Shaping a minibinder for a bacterial DnaT-like protein

The target was a bacterial DnaT-like protein that binds single-stranded DNA, and the stretch used here may be just one domain of it. Its binding site was a largely hydrophobic surface of helices and loops, with a few charged and polar side chains.

Target sequence: MPLIVETGQGIPNADSYVSLEDGRALAAKYGLELPEDDTAAEAALRNDAVYVGLFESQMCGRRVSANQALAFPRTGIDLHGFPQPSNVIPSLVIQAQVMA

Starting minibinder, 83 residues: SHFNLREFLLRVIGLSEAEQRREFRQQIRELRREKREVERLVASSSGEDRERAERLLDVIEDMIEVLEGMFEIIFGEDGYNNQ

The binder's first helix lay against the target's Tyr51, Leu54 and Phe55. Its third helix ran from the target's Lys29 and Tyr30, past Leu92 and Met99, to the loop residues around Leu79. Each trial mutated the current lead, the best design up to that point, and was compared with it. All structures, and all verdicts on whether binding rose, fell or held, were computed rather than measured.

The first trial changed Ile74 to Val, and predicted affinity decreased. Both side chains rested against the target's Phe55 and Gln58 from the end of the third helix. Valine is one carbon shorter, so it probably filled that space less completely.

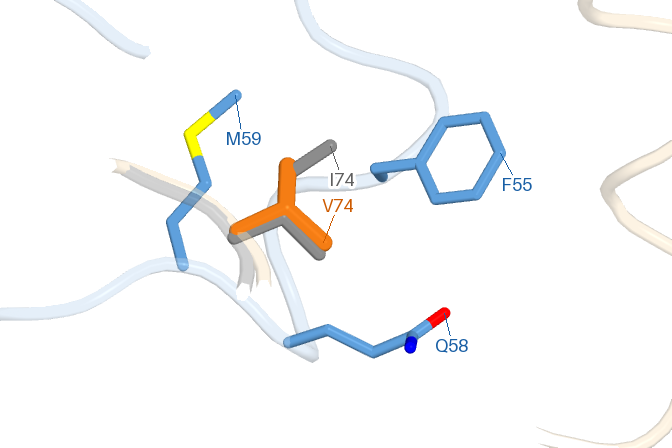
Ile74 to Val beside the target's Phe55, Gln58 and Met59, with the old side chain in gray, the new one in orange and target residues in blue. In every panel, a dashed line is a polar contact in that particular model; only those that persist from model to model count as bonds in the text.

Arg6 to Gly, in the first helix, left predicted affinity about the same. The arginine had formed a salt bridge with the target's Asp48 and leaned on Tyr51 and Ala100, whereas glycine only grazed the surface. Those contacts apparently added little on balance, and the starting design remained the current lead.

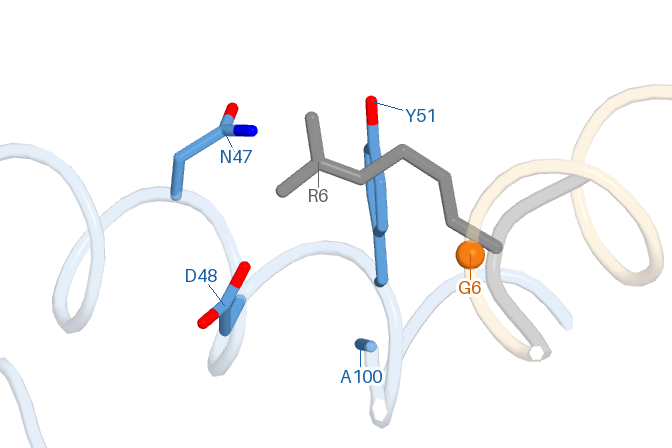
Arg6 to Gly, with the target's Asn47, Asp48, Tyr51 and Ala100.

Changing Met70 to Val in the third helix brought a large predicted loss. Methionine had made only light contact with the target's Val52 and Leu92, yet the mutant could not be placed on the target with confidence. Valine is shorter and branches at its first side-chain carbon, which suits helices poorly, so the cause may have been reach or local shape.

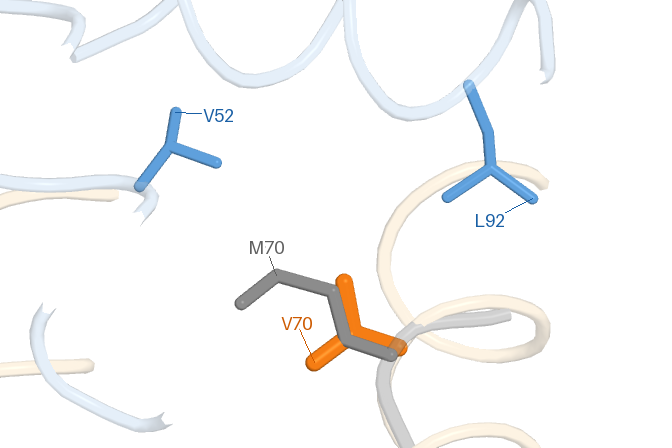
Met70 to Val near the target's Val52 and Leu92.

The next trial combined Arg6 to Tyr, Ile73 to Leu and Ile74 to Met, and predicted affinity fell sharply. Tyr6 traded the salt bridge for a hydrogen bond to the target's Tyr51. Leu73 kept a backbone hydrogen bond with the target's Cys60 but lost isoleucine's contact with Met59, while Met74 still met Phe55 and Gln58. The binder's Val66 also came away from the target's Leu92. The loss could not be assigned to any one mutation.

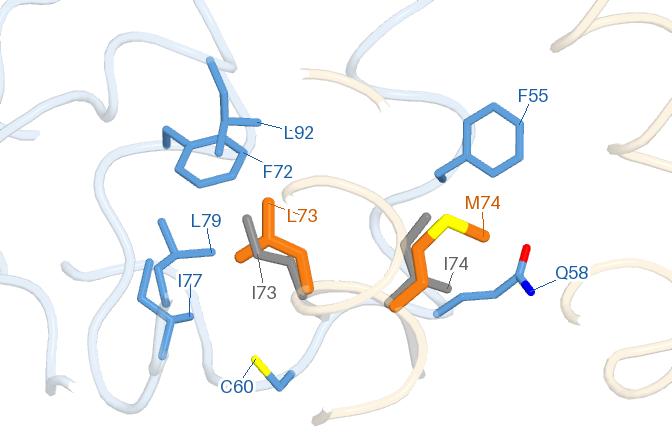
Ile73 to Leu and Ile74 to Met among the target's Phe55, Gln58, Cys60, Phe72, Ile77, Leu79 and Leu92.

Arg6 to Gln produced a predicted loss. Glutamine stayed against the target's Tyr51 and Ala100 and hydrogen-bonded to Tyr51, but the salt bridge with Asp48 was gone. Glycine had given up the same bridge at no apparent cost, so its absence alone could not explain the result.

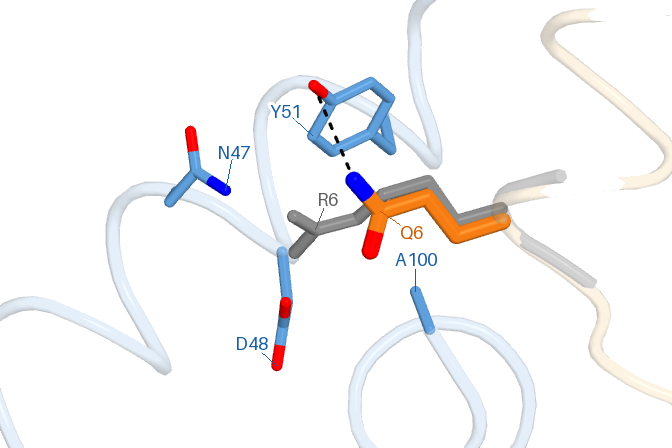
Arg6 to Gln, shown with the target's Asn47, Asp48, Tyr51 and Ala100.

With His2 to Asn, Leu15 to Gly and Glu65 to Gly together, predicted affinity was essentially unchanged. Positions 2 and 15 sat in binder loops and had no lasting contact with the target before or after. In the third helix, Glu65 had only brushed the target's Leu92, and glycine withdrew even that touch. None of these mutations was kept.

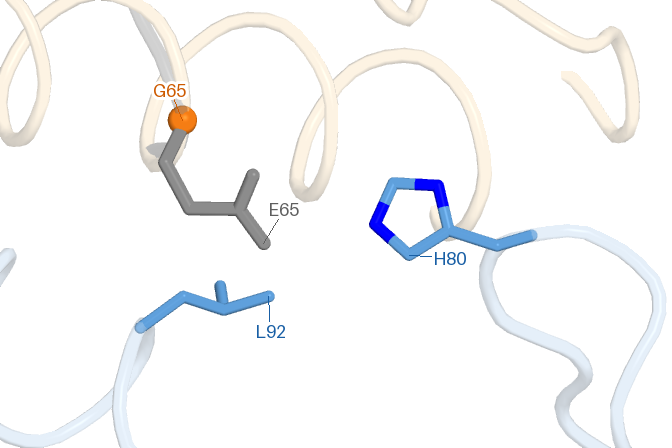
Glu65 to Gly near the target's His80 and Leu92.

Gly69 to Leu caused a large decrease in predicted affinity. This third-helix glycine had lain close to the target's Leu79 and Leu92. Leucine made firmer contact with Leu92, but its neighbors suffered: Val66 lost the target's Gln95, Glu72 lost its hydrogen bond to the His80 backbone, and Ile73 lost Leu79. The added bulk probably propped the helix away from the surface.

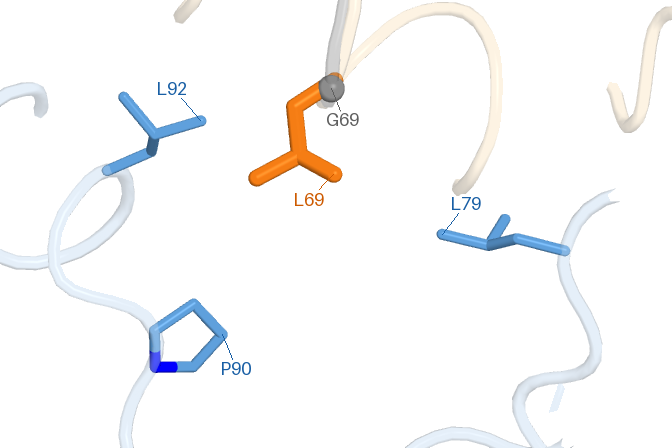
Gly69 to Leu beside the target's Leu79, Pro90 and Leu92.

Asp62 to Phe, Glu65 to Arg and Ile73 to Leu, all in the third helix, gave a large predicted loss. Asp62 had formed a salt bridge with the target's Lys29 and a hydrogen bond with Tyr30. Phenylalanine could make neither and instead lay against Tyr30, Gln95 and Met99, while Arg65 took up a hydrogen bond to Tyr30. Leu73 reached the target's Leu92 but let go of Met59, Ile77 and the Cys60 backbone. New hydrophobic contacts, here and elsewhere, apparently did not make up for those disrupted, though the mutations' separate effects were unknown.

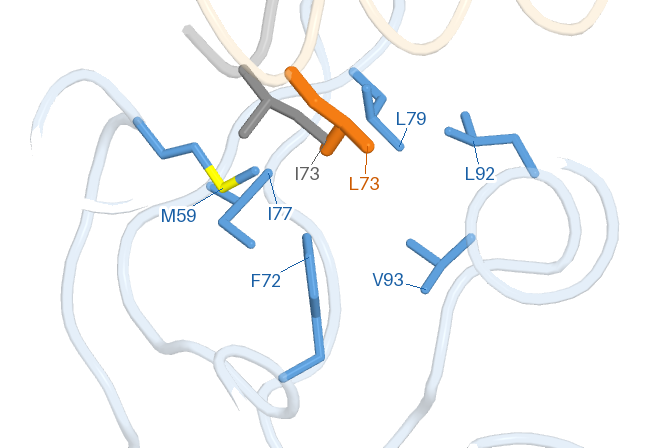
Ile73 to Leu among the target's Met59, Phe72, Ile77, Leu79, Leu92 and Val93.

Predicted affinity dropped steeply with Arg6 to Lys, Leu9 to Asn and Glu72 to Leu. Lys6 preserved the salt bridge to the target's Asp48 but no longer rested on Ala100. In the first helix, Asn9 put a polar amide against the target's Phe55, where leucine had been a natural hydrophobic partner. In the third, Leu72 still touched the target's Leu79 but could not accept a hydrogen bond from the His80 backbone. Any of these could have contributed.

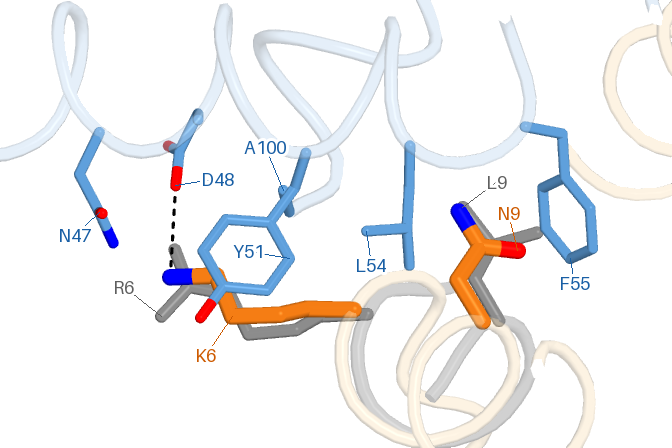
Arg6 to Lys and Leu9 to Asn, with the target's Asn47, Asp48, Tyr51, Leu54, Phe55 and Ala100.

Asn81 to Val made no appreciable difference to predicted affinity. The position lay in the binder's tail, where neither side chain held any contact with the target. The starting design was still the current lead.

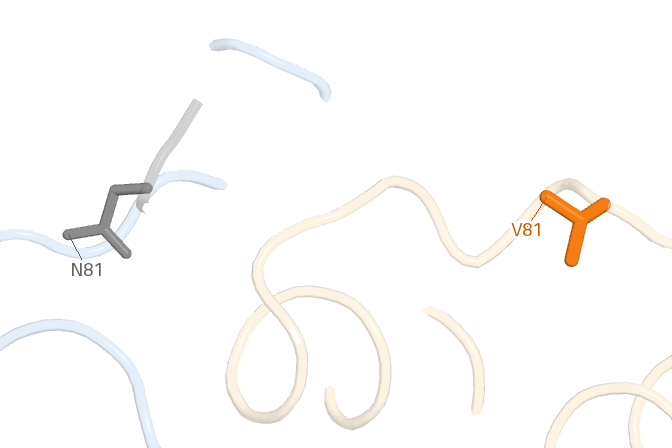
Asn81 to Val, with the old binder laid onto the new pose and no target residue near enough to draw.

Glu65 to Gly was then tried alone, and predicted affinity increased. The mutation removed a faint contact with the target's Leu92 and added none, so the contacts offered no clear explanation. Taking a charge away from a hydrophobic edge may have helped, although the same mutation had brought no gain alongside the two loop changes. This design became the current lead.

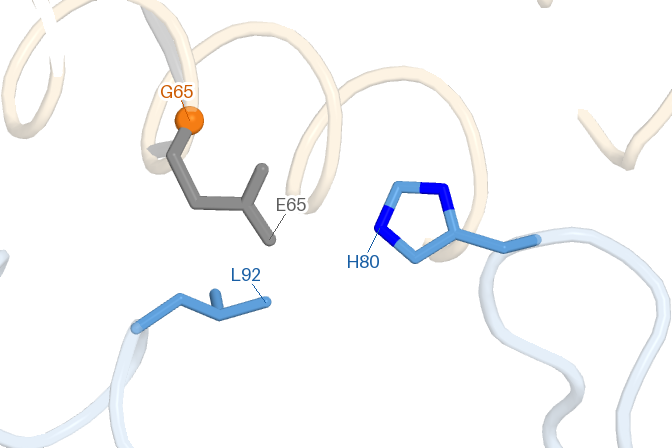
Glu65 to Gly as a single mutation, with the target's His80 and Leu92.

Reversing a charge in the third helix with Asp58 to Lys led to a predicted loss. Aspartate had paired with the target's Lys29, while lysine found no stable partner and was probably repelled. The binder's Asp62 lost its own salt bridge to Lys29, and Leu5 and Val66 slipped off the target's Met99, suggesting that this charge pair helped seat the wider interface.

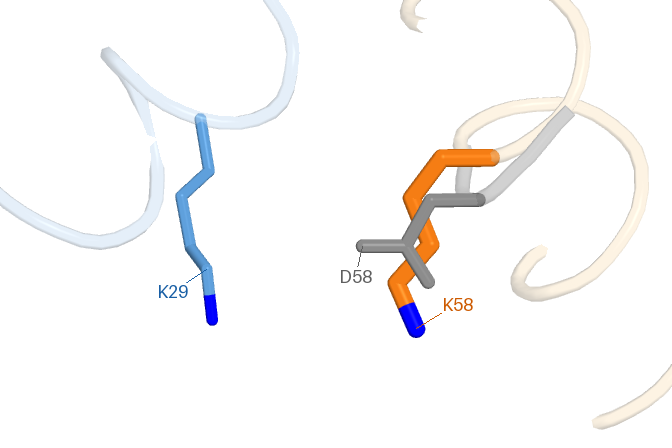
Asp58 to Lys beside the target's Lys29.

Arg6 to Lys, Glu39 to Arg and Met70 to Leu together decreased predicted affinity. Lys6 formed a salt bridge with the target's Asp48, which Arg6 was not making in the model of the current lead. Leu70 settled against the target's Leu92, and position 39, in the second helix, stayed clear of the target. These contacts looked favorable or harmless and did not account for the loss.

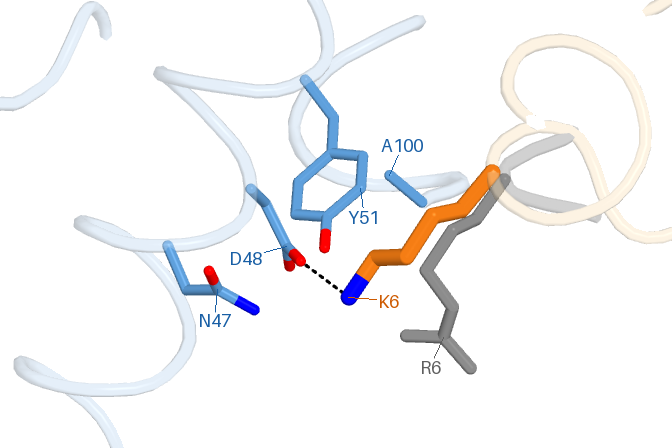
Arg6 to Lys near the target's Asn47, Asp48, Tyr51 and Ala100.

Leu10 to Val, in the first helix, yielded a predicted gain. Both residues lay against the target's Tyr51, so the partner did not change. The smaller side chain may simply have fitted better beside the aromatic ring. The current lead now carried Val10 and Gly65.

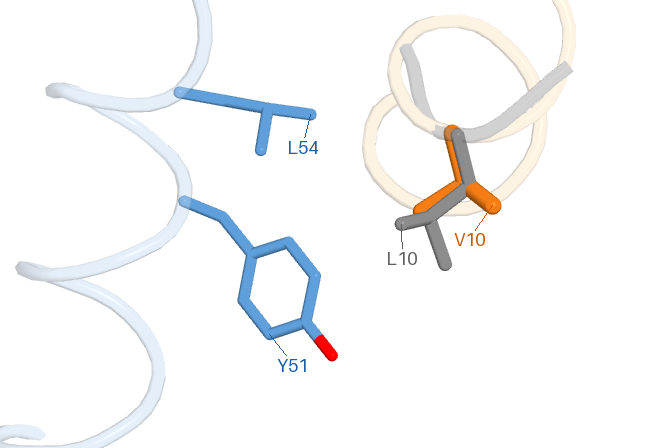
Leu10 to Val next to the target's Tyr51 and Leu54.

A large predicted loss followed Leu9 to Ala, Met70 to Leu and Glu72 to Asp. Alanine scarcely reached the target's Phe55, which leucine had covered. Aspartate kept the negative charge at position 72 but gave up the packing against the target's Leu79 and the hydrogen bond to the His80 backbone. Leu70 again met the target's Leu92. Shortening the side chains at 9 and 72 was a plausible cause, although neither change was tested alone.

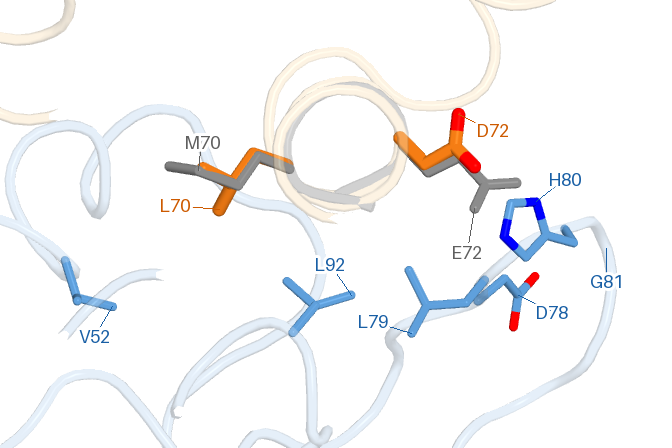
Glu72 to Asp and Met70 to Leu, with the target's Val52, Asp78, Leu79, His80, Gly81 and Leu92.

Predicted affinity increased with Glu19 to Asp, Met63 to Glu and Met70 to Leu. Position 19, in the second helix, did not engage the target in either form. In the third helix, Glu63 rested on the target's Met99 as methionine had, while Leu70 turned a glancing touch on Leu92 into real packing. That hydrophobic contact may have helped, but Leu70 had also appeared in two designs with predicted losses and could not be credited by itself. All three mutations joined the current lead.

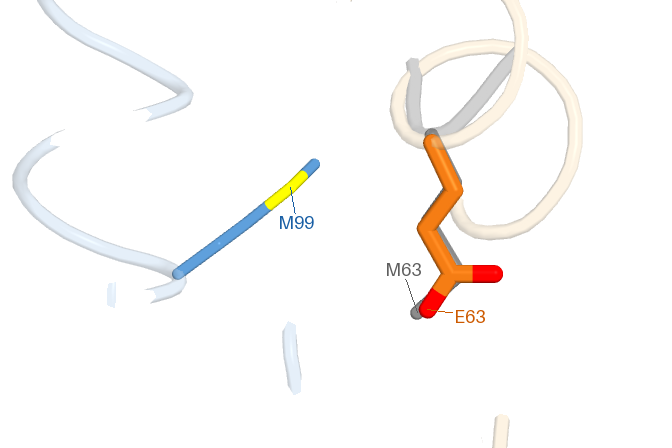
Met63 to Glu beside the target's Met99.

Val66 to Thr sharply decreased predicted affinity. Valine had nestled among the target's Leu92, Gln95, Ala96 and Met99, and with threonine no reliable model of the complex emerged. The two residues have nearly the same shape, but threonine replaces a methyl group with a hydroxyl, which is probably costly to bury in such a hydrophobic spot.

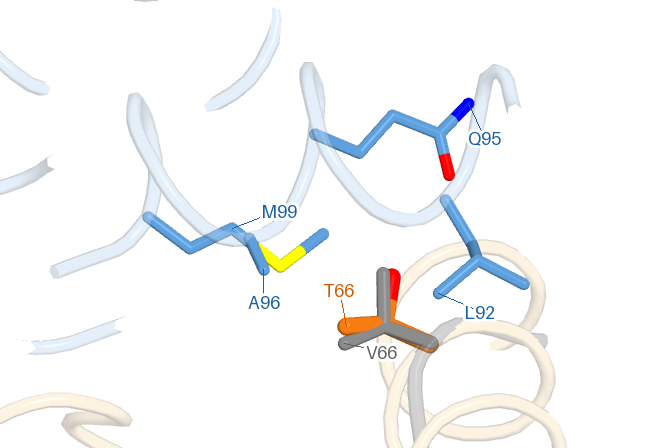
Val66 to Thr among the target's Leu92, Gln95, Ala96 and Met99.

The best design overall carried Leu10 to Val, Glu19 to Asp, Met63 to Glu, Glu65 to Gly and Met70 to Leu. Its predicted affinity was far higher than that of the starting design, and its interface was modelled with confidence.

Final sequence: SHFNLREFLVRVIGLSEADQRREFRQQIRELRREKREVERLVASSSGEDRERAERLLDVIEDEIGVLEGLFEIIFGEDGYNNQ

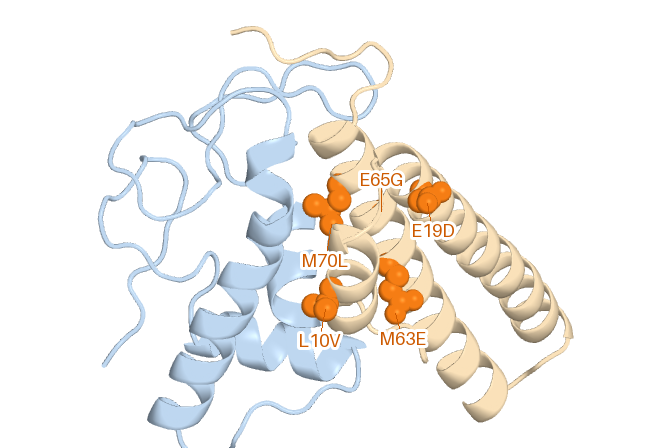
The final complex, with the target in pale blue, the binder in pale orange and the side chains that differ from the start as orange spheres.

For this target, the predictions favored a closely fitted hydrophobic face on the binder's third helix. That meant valine at 66 among the target's Leu92, Ala96 and Met99, glycine at 69 to let the helix lie close, methionine or leucine at 70 near Leu92, and isoleucine at 74 against Phe55. On the first helix, they favored valine over leucine at 10, beside the target's Tyr51, while position 6 tolerated glycine better than glutamine.

Around this face, they favored a negative charge at 58 for the target's Lys29 and glycine over glutamate at 65. They also supported keeping Leu9 on the target's Phe55, Asp62 by Lys29 and Tyr30, Glu72 within reach of the His80 backbone and Ile73 among the loop residues, though these were only ever changed in combination. The changes they argued against most clearly were a polar group at 66, bulk at 69, valine at 70 or 74, and a positive charge facing the target's Lys29.